# Nanobody substitutions against a BolA/IbaG family protein

The target is a BolA/IbaG family iron-sulfur metabolism protein from Gammaproteobacteria: MKTQEIKSVIETSLSTDFVAVESADEVHFYVTVVSTVFEGVPMIKQHKMIKSLFSEAIENESIHAMSLKTYTPEKWRDLSS

The starting nanobody, numbered sequentially along its chain: QVQLVESGGGLVQPGGSLRLSCAASGFTLEYYPMYWVRQAPGKGPEWLSHMLAFSNVGKYTDSVKGRFTISRDNAKNTLYLQMNSLKPDDTAVYYCVAVRILYGRTEYWGQGTQVTVSS

Folding the sequences together gives this model.
Amino acid sequence: MKTQEIKSVIETSLSTDFVAVESADEVHFYVTVVSTVFEGVPMIKQHKMIKSLFSEAIENESIHAMSLKTYTPEKWRDLSS
Amino acid sequence: QVQLVESGGGLVQPGGSLRLSCAASGFTLEYYPMYWVRQAPGKGPEWLSHMLAFSNVGKYTDSVKGRFTISRDNAKNTLYLQMNSLKPDDTAVYYCVAVRILYGRTEYWGQGTQVTVSS
């Protein structure tokens, strides 16, 4: 898959403040998502929420791996200080 | 097997209320953008309201804002549309639509429920 396709799926499926997707080989992806939907949600569940959008792509190996970093907007702002 | 079944339509007088239900099976509603769409005779579809994945915030077109309320019960895997202050112009078939974005846009439609607003 292409990085822009993954970014578009995330941005159109849920409310986001920021999405970044990086990949050197278009099968291993490094994904950062900032969203209010993560407020009060454990990190394991935050990652499951994002992976659920791509279950078919993971099953058919269009995505070999997805490394996720998920943040609330508050936590994301704190990282920039 | 993905299935959406709408219910709760009927005949109602102007100013009345109805609550539509959309029961989903074969997938989890919370994981998908969900829409209410209506189609009146001789008109194109009107996408009235939606709720994005994992959100409890409803969005509305101006024609129904303040009168209609979208909600989701995740335990029952059911989407709702509360319709108040109904007008003759609200007469249409109402559809529940789930949207999958992966590999392009795919729309899963229910069979619809008729709402008729007439004195």

Every structure and effect here is computed, with designs compared by their predicted interfaces, and nothing is measured.

## 1. L52M/I101V/Y103V

The starting design is the first baseline. Its Leu52 (CDR2) rests on target Leu14. In CDR3, Ile101 meets target Val9 and Thr12, while Tyr103 lies against target Ala57 and hydrogen-bonds to Asn60 and Ser62. True or false: L52M/I101V/Y103V strengthens predicted binding.

False; it gets far weaker, and the variant cannot be placed reliably on the target. The valines may be too short to reach the old partners.

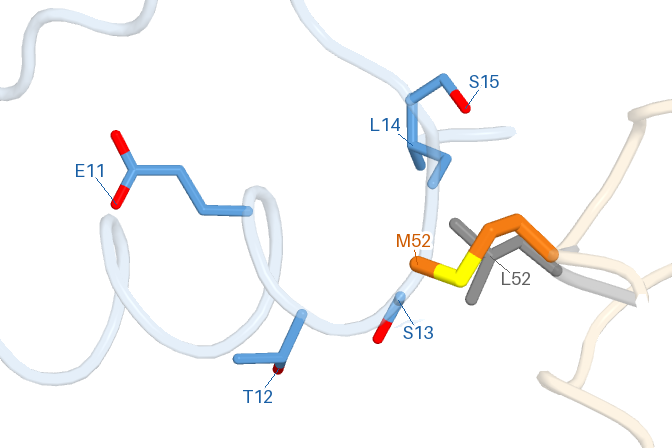
L52M near target Ser13, Leu14 and Ser15, with the old side chain gray, the new one orange and target residues blue. Here and below, any dashes link polar atoms that lie close in one sampled model; a bond that most other predictions lack is treated as absent in the text.

## 2. A53V/R100S

Binder Ala53 makes a backbone-to-backbone hydrogen bond with target Ser13, and binder Arg100 forms a salt bridge with target Glu56. What is the expected outcome of A53V/R100S?

Probably much diminished binding, with no dependable arrangement of the complex. Serine cannot supply the salt bridge, and a branched valine could crowd the backbone pairing.

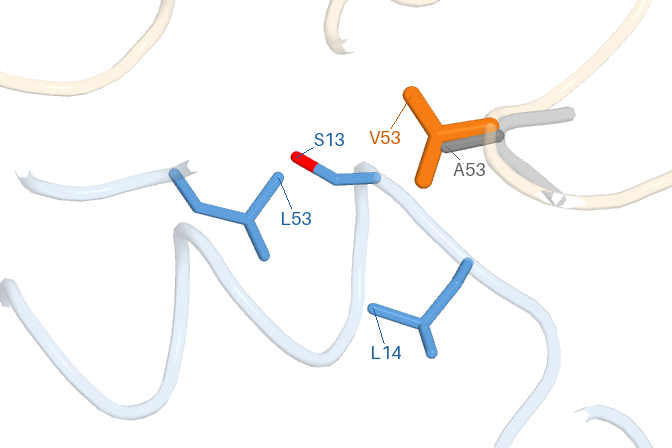
A53V beside target Ser13, Leu14 and Leu53.

## 3. L102S/Y103F

Binder Leu102 (CDR3) sits against target Met1, Phe54 and Ala57, and its neighbour Tyr103 bonds to target Asn60 and Ser62. Is L102S/Y103F a good or bad idea for binding?

A bad idea; predicted affinity drops sharply and the binding mode becomes uncertain. A small polar serine likely covers this nonpolar patch poorly, though the lost tyrosine hydroxyl cannot be judged separately.

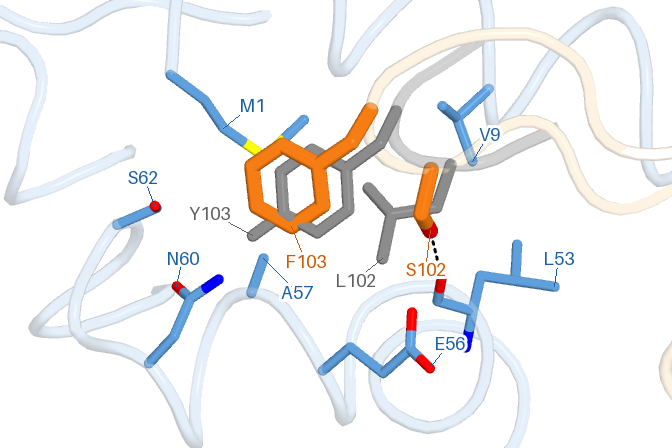
L102S/Y103F with target Met1, Glu56, Ala57, Asn60 and Ser62.

## 4. Y31T/L102Y

Binder Tyr31 (CDR1) leans on target Ser52, and binder Leu102 covers target Met1, Phe54 and Ala57. Does Y31T/L102Y help, hurt or do nothing?

It hurts predicted binding badly, leaving no trustworthy placement. Threonine has less reach than the ring it replaces, and tyrosine may be too bulky for the leucine's site.

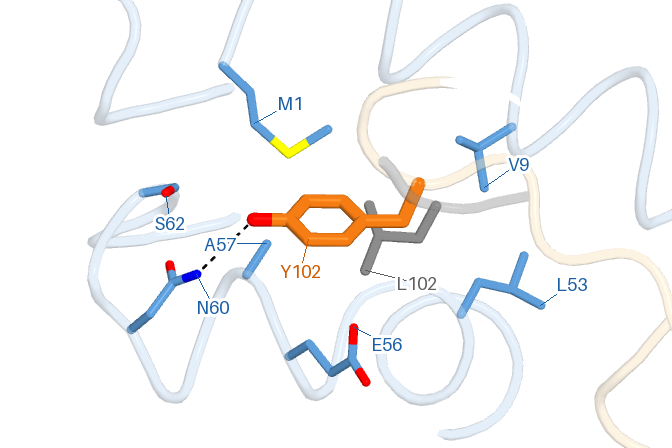
L102Y among target Met1, Val9, Leu53 and Ala57.

## 5. L52I/F54V/Y103W

In CDR2, Leu52 touches target Leu14, and Phe54 touches target Val37 and Met49. Binder Tyr103 meets target Ala57, Asn60 and Ser62. Which way does predicted binding move with L52I/F54V/Y103W?

Steeply downward, and the orientation of the binder is unresolved. All the new side chains are hydrophobic, so poor shape matching is a plausible cause.

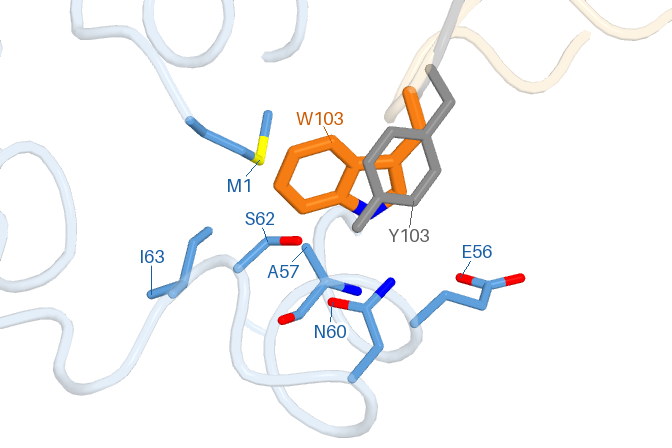
Y103W, laid onto the earlier design's pose, near target Met1, Ala57, Asn60 and Ser62.

## 6. Y31R/L102G

Binder Tyr31 contacts target Ser52, and binder Leu102 contacts target Met1, Phe54 and Ala57. True or false: Y31R/L102G strengthens predicted binding.

False; it weakens greatly, and no convincing complex emerges. Glycine removes the nonpolar side chain and may loosen CDR3, while arginine brings a charge whose effect is unknown.

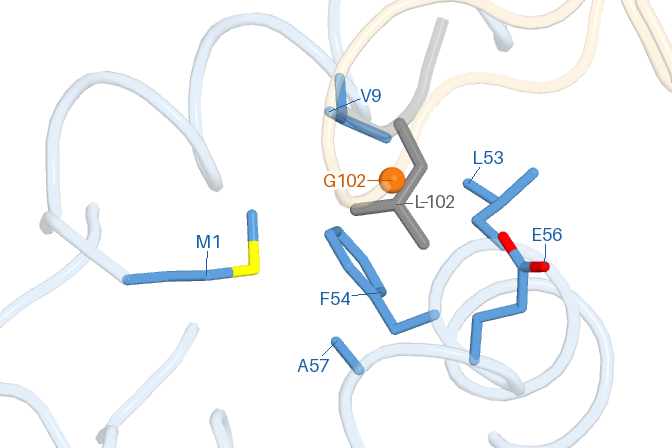
L102G facing target Met1, Phe54 and Ala57.

## 7. P33H/L102I/Y103A

Binder Pro33 (CDR1) rests against target Ser13. Binder Leu102 and Tyr103 together span target Met1, Phe54, Ala57, Asn60 and Ser62. What is the expected outcome of P33H/L102I/Y103A?

Probably far weaker binding, with the docking left in doubt. Losing the ring at 103 or the compact proline could be responsible, so this says little about isoleucine itself.

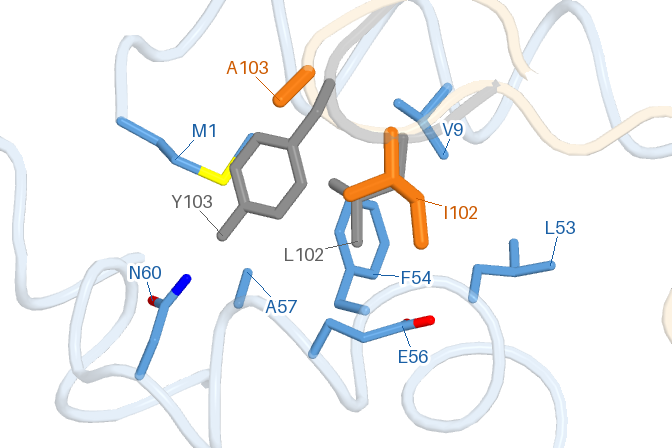
L102I/Y103A, laid onto the earlier design's pose, by target Met1, Phe54, Ala57 and Asn60.

## 8. I101N/Y103F

Binder Ile101 lies on target Val9 and Thr12. Binder Tyr103 touches target Ala57 and hydrogen-bonds to Asn60 and Ser62. Is I101N/Y103F a good or bad idea?

A good idea; predicted affinity rises greatly, and this variant becomes the baseline. Asn101 hydrogen-bonds to target Thr12 and Ser13, while Phe103 gives up the tyrosine's bonds and settles against target Met1, Glu56 and Ala57. An amide plausibly suits the hydroxyl-bearing stretch of helix, and a plain ring suits the methionine and alanine. Neither substitution is isolated, but the presence of Y103F here casts suspicion on L102S in variant 3.

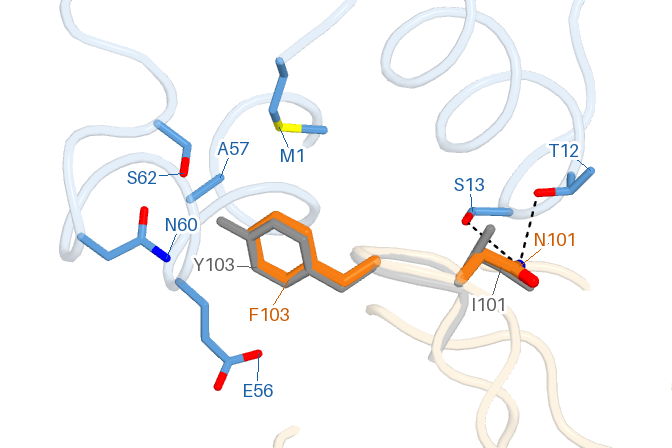
I101N/Y103F with target Met1, Thr12, Ser13, Glu56 and Ala57.

## 9. L52H/L102R

In the new baseline, Leu52 touches target Leu14 and Ser15, and Leu102 still covers target Met1, Phe54 and Ala57. Does L52H/L102R help, hurt or do nothing?

It hurts predicted binding severely, and the binder has no well-defined position. Putting polar or charged groups against largely nonpolar partners is the likely cost.

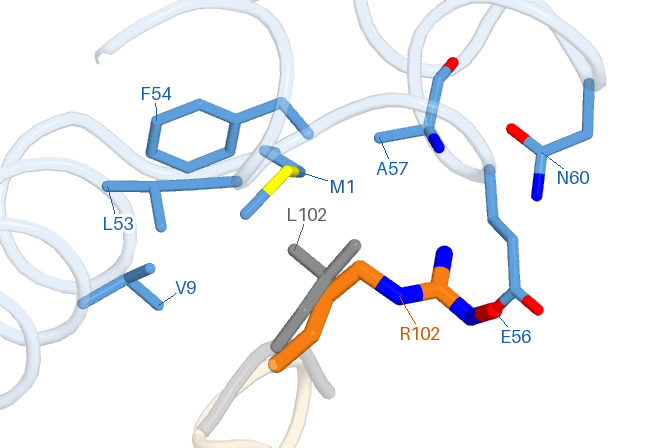
L102R near target Met1, Phe54, Glu56 and Ala57.

## 10. L52I/A53P

Binder Leu52 lies along target Leu14 and Ser15, and the backbone of binder Ala53 bonds to that of target Ser13. Which way does predicted binding move with L52I/A53P?

Far downward, with no credible binding geometry. Proline lacks a backbone NH and restricts the chain, which could disrupt the pairing. Isoleucine's earlier branch point may also fit poorly.

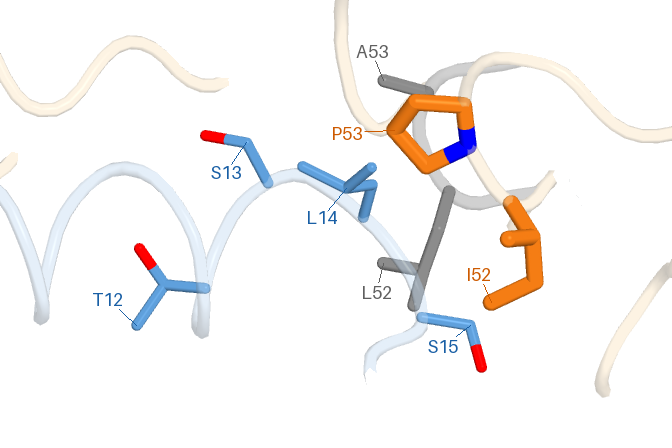
L52I/A53P, laid onto the earlier design's pose, alongside target Ser13, Leu14 and Ser15.

## 11. Y32S/F54L/N101H

Binder Tyr32 (CDR1) has no lasting target contact. Binder Phe54 touches target Leu14, Val37 and Met49, and binder Asn101 bonds to target Thr12 and Ser13. True or false: Y32S/F54L/N101H strengthens predicted binding.

True, it improves, and these substitutions join the baseline. Leu54 nestles against target Val37, Phe38 and Met49. His101 rests on target Thr12 without the asparagine's hydrogen bonds, and Ser32 makes no persistent contact.

Elsewhere, binder Glu30 gains a salt bridge with target Lys45, and binder Tyr31 moves from target Ser52 to Lys45 and Met49. A better leucine fit or a reseated CDR1 could explain the gain, but no single substitution can take the credit.

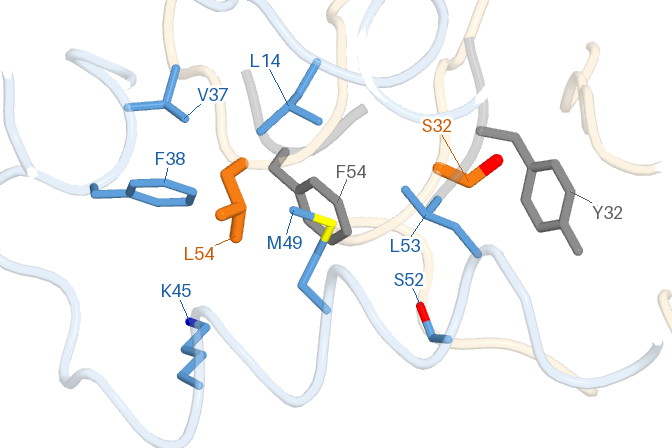
Y32S/F54L with target Val37, Phe38, Lys45 and Met49.

## 12. N56P/V57T

Binder Asn56 and Val57 sit in CDR2, neither in sustained contact with the target. What is the expected outcome of N56P/V57T?

Probably improved binding, and the variant becomes the baseline. The new residues also stay off the target, but binder Ala53 now touches target Met49. Direct contacts at the substituted positions do not explain the gain; proline may steady the loop in a useful shape.

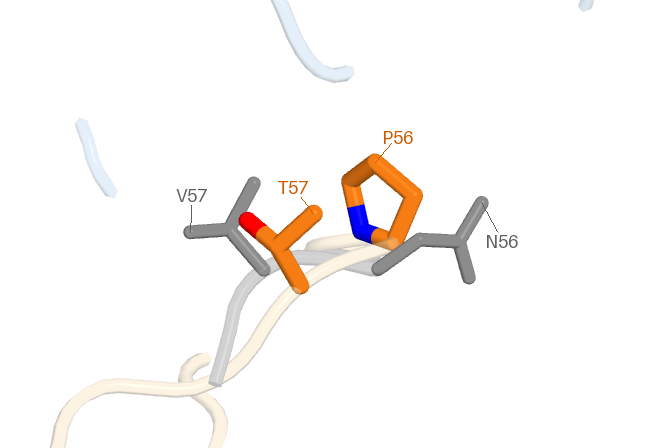
N56P/V57T, with no target residue close enough to draw.

## 13. R100L/L102T

Binder Arg100 now hydrogen-bonds to target Ser55 and the backbone of target Ser52 and Leu53, leans on Leu53, and pairs with Glu56. Binder Leu102 covers target Met1, Phe54, Glu56 and Ala57. Is R100L/L102T a good or bad idea?

A bad idea; predicted affinity plunges. Leu100 holds no regular contact, and Thr102 only grazes target Glu56. Binder His101 loses target Thr12 and binder Phe103 loses target Met1, although binder Leu52 gains target Ser15. Leucine cannot reproduce arginine's polar network and threonine offers less nonpolar surface, so CDR3 seems to lose its anchoring.

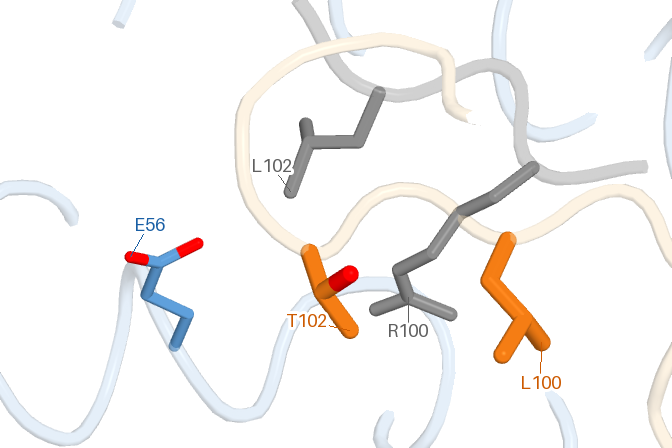
R100L/L102T near target Glu56, with the old binder laid onto the new pose.

## 14. L102S/F103M

Binder Leu102 and Phe103 both touch target Met1, Glu56 and Ala57, and the leucine also reaches target Phe54. Does L102S/F103M help, hurt or do nothing?

It hurts predicted binding heavily. Ser102 touches and hydrogen-bonds to target Glu56, while Met103 merely brushes target Asn60 and Ser62. Binder Arg100 loses its salt bridge and its hold on target Leu53, though binder Leu52 picks up target Ser13. The new hydrogen bond apparently cannot repay the lost packing, and it may compete with the arginine for Glu56.

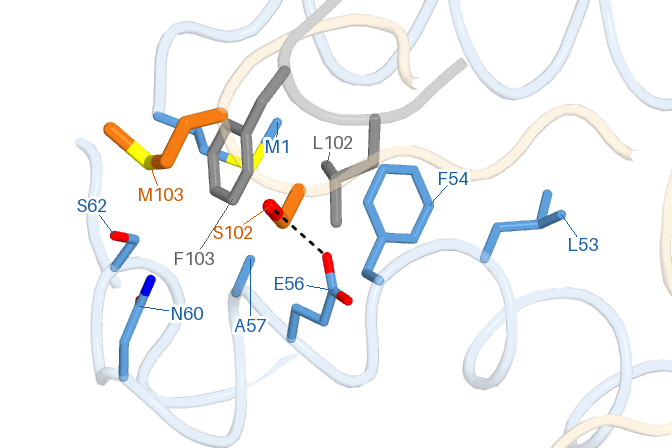
L102S/F103M with target Met1, Phe54, Glu56, Asn60 and Ser62.

## 15. E30A/P33Q/S55Y

Binder Glu30 pairs with target Lys45, binder Pro33 rests on target Ser13, and binder Ser55 (CDR2) just reaches target Val37. Which way does predicted binding move with E30A/P33Q/S55Y?

Sharply downward, and the complex cannot be modelled with confidence. Alanine forfeits the salt bridge, and the larger glutamine and tyrosine may crowd their surroundings.

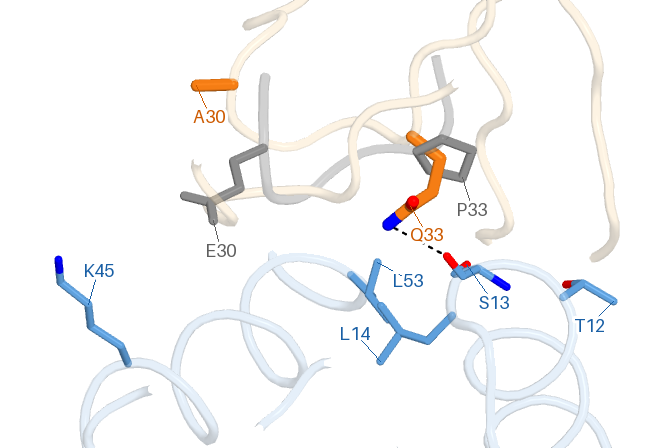
E30A/P33Q with target Ser13, Leu14 and Lys45.

## 16. E30D/H101Q

Binder Glu30 forms a salt bridge with target Lys45, and binder His101 lies on target Thr12. True or false: E30D/H101Q strengthens predicted binding.

False; it gets weaker. Asp30 keeps the salt bridge, and Gln101 touches target Val9 as well as Thr12, so the contacts do not explain the decline. The shorter acid or the more flexible glutamine may fit less well.

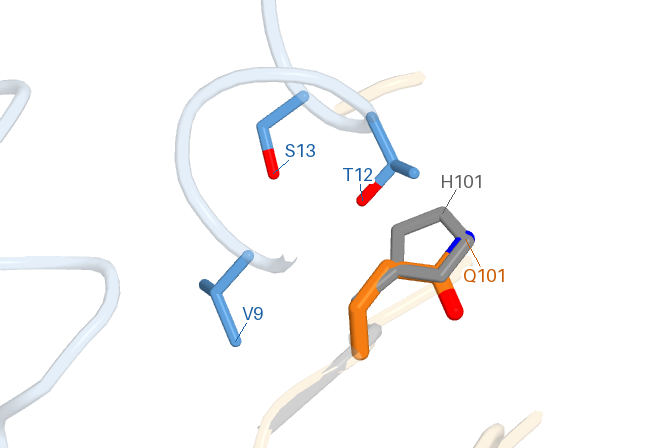
H101Q beside target Val9, Thr12 and Ser13.

## 17. L52Q/L102P/F103Y

Binder Leu52 touches target Leu14. Binder Leu102 and Phe103 share target Met1, Glu56 and Ala57, with the leucine also on target Phe54. What is the expected outcome of L52Q/L102P/F103Y?

Probably greatly diminished binding, with no reliable placement. Glutamine puts a polar group against the target's leucine, and proline may distort CDR3. The restored tyrosine's share is unknown.

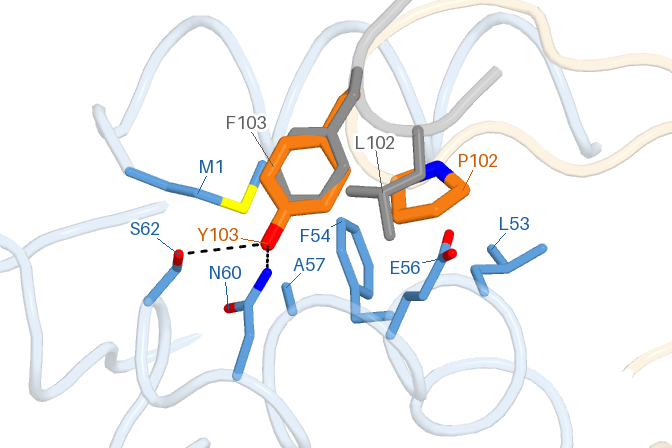
L102P/F103Y near target Met1, Phe54, Glu56 and Ala57.

## The final design

The best design is variant 12, which carries Y32S/F54L/N56P/V57T/I101H/Y103F relative to the start. It is predicted to bind far better than the starting nanobody, with a confidently modelled interface.

Its sequence is: QVQLVESGGGLVQPGGSLRLSCAASGFTLEYSPMYWVRQAPGKGPEWLSHMLALSPTGKYTDSVKGRFTISRDNAKNTLYLQMNSLKPDDTAVYYCVAVRHLFGRTEYWGQGTQVTVSS

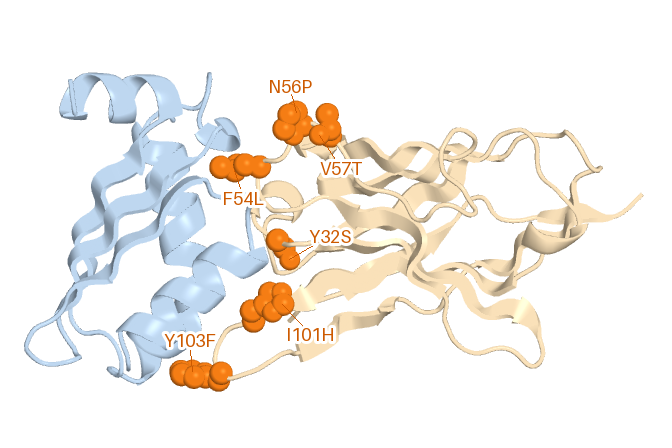
The whole final complex, with the target pale blue, the binder pale orange and side chains that differ from the start as orange spheres.

## What this target wants

In CDR3, the predictions favor Arg100 for its salt bridge to target Glu56 and its hydrogen bonds to Ser52, Leu53 and Ser55. They favor Leu102 and Phe103 as nonpolar cover around target Met1, Phe54 and Ala57. Position 101, facing target Thr12, is more flexible in its needs, with asparagine and histidine each appearing in an improved variant.

In CDR2, they favor Leu52 on target Leu14, a small Ala53 with its backbone paired to target Ser13, and Leu54 against target Val37, Phe38 and Met49. Pro56 and Thr57 together appear to help indirectly. In CDR1, they favor an acidic Glu30 opposite target Lys45, an aromatic Tyr31 across target Lys45, Lys48 and Met49, and a compact Pro33 at target Ser13.

The predictions argue against losing the charge at binder position 100, enlarging Ala53, dropping the ring at 103, or replacing Pro33, Leu52 or Leu102. Every variant that changes Leu102 fares far worse, whether the replacement is smaller, larger, charged or simply a different shape. Because substitutions always come in groups here, each of these preferences remains an inference.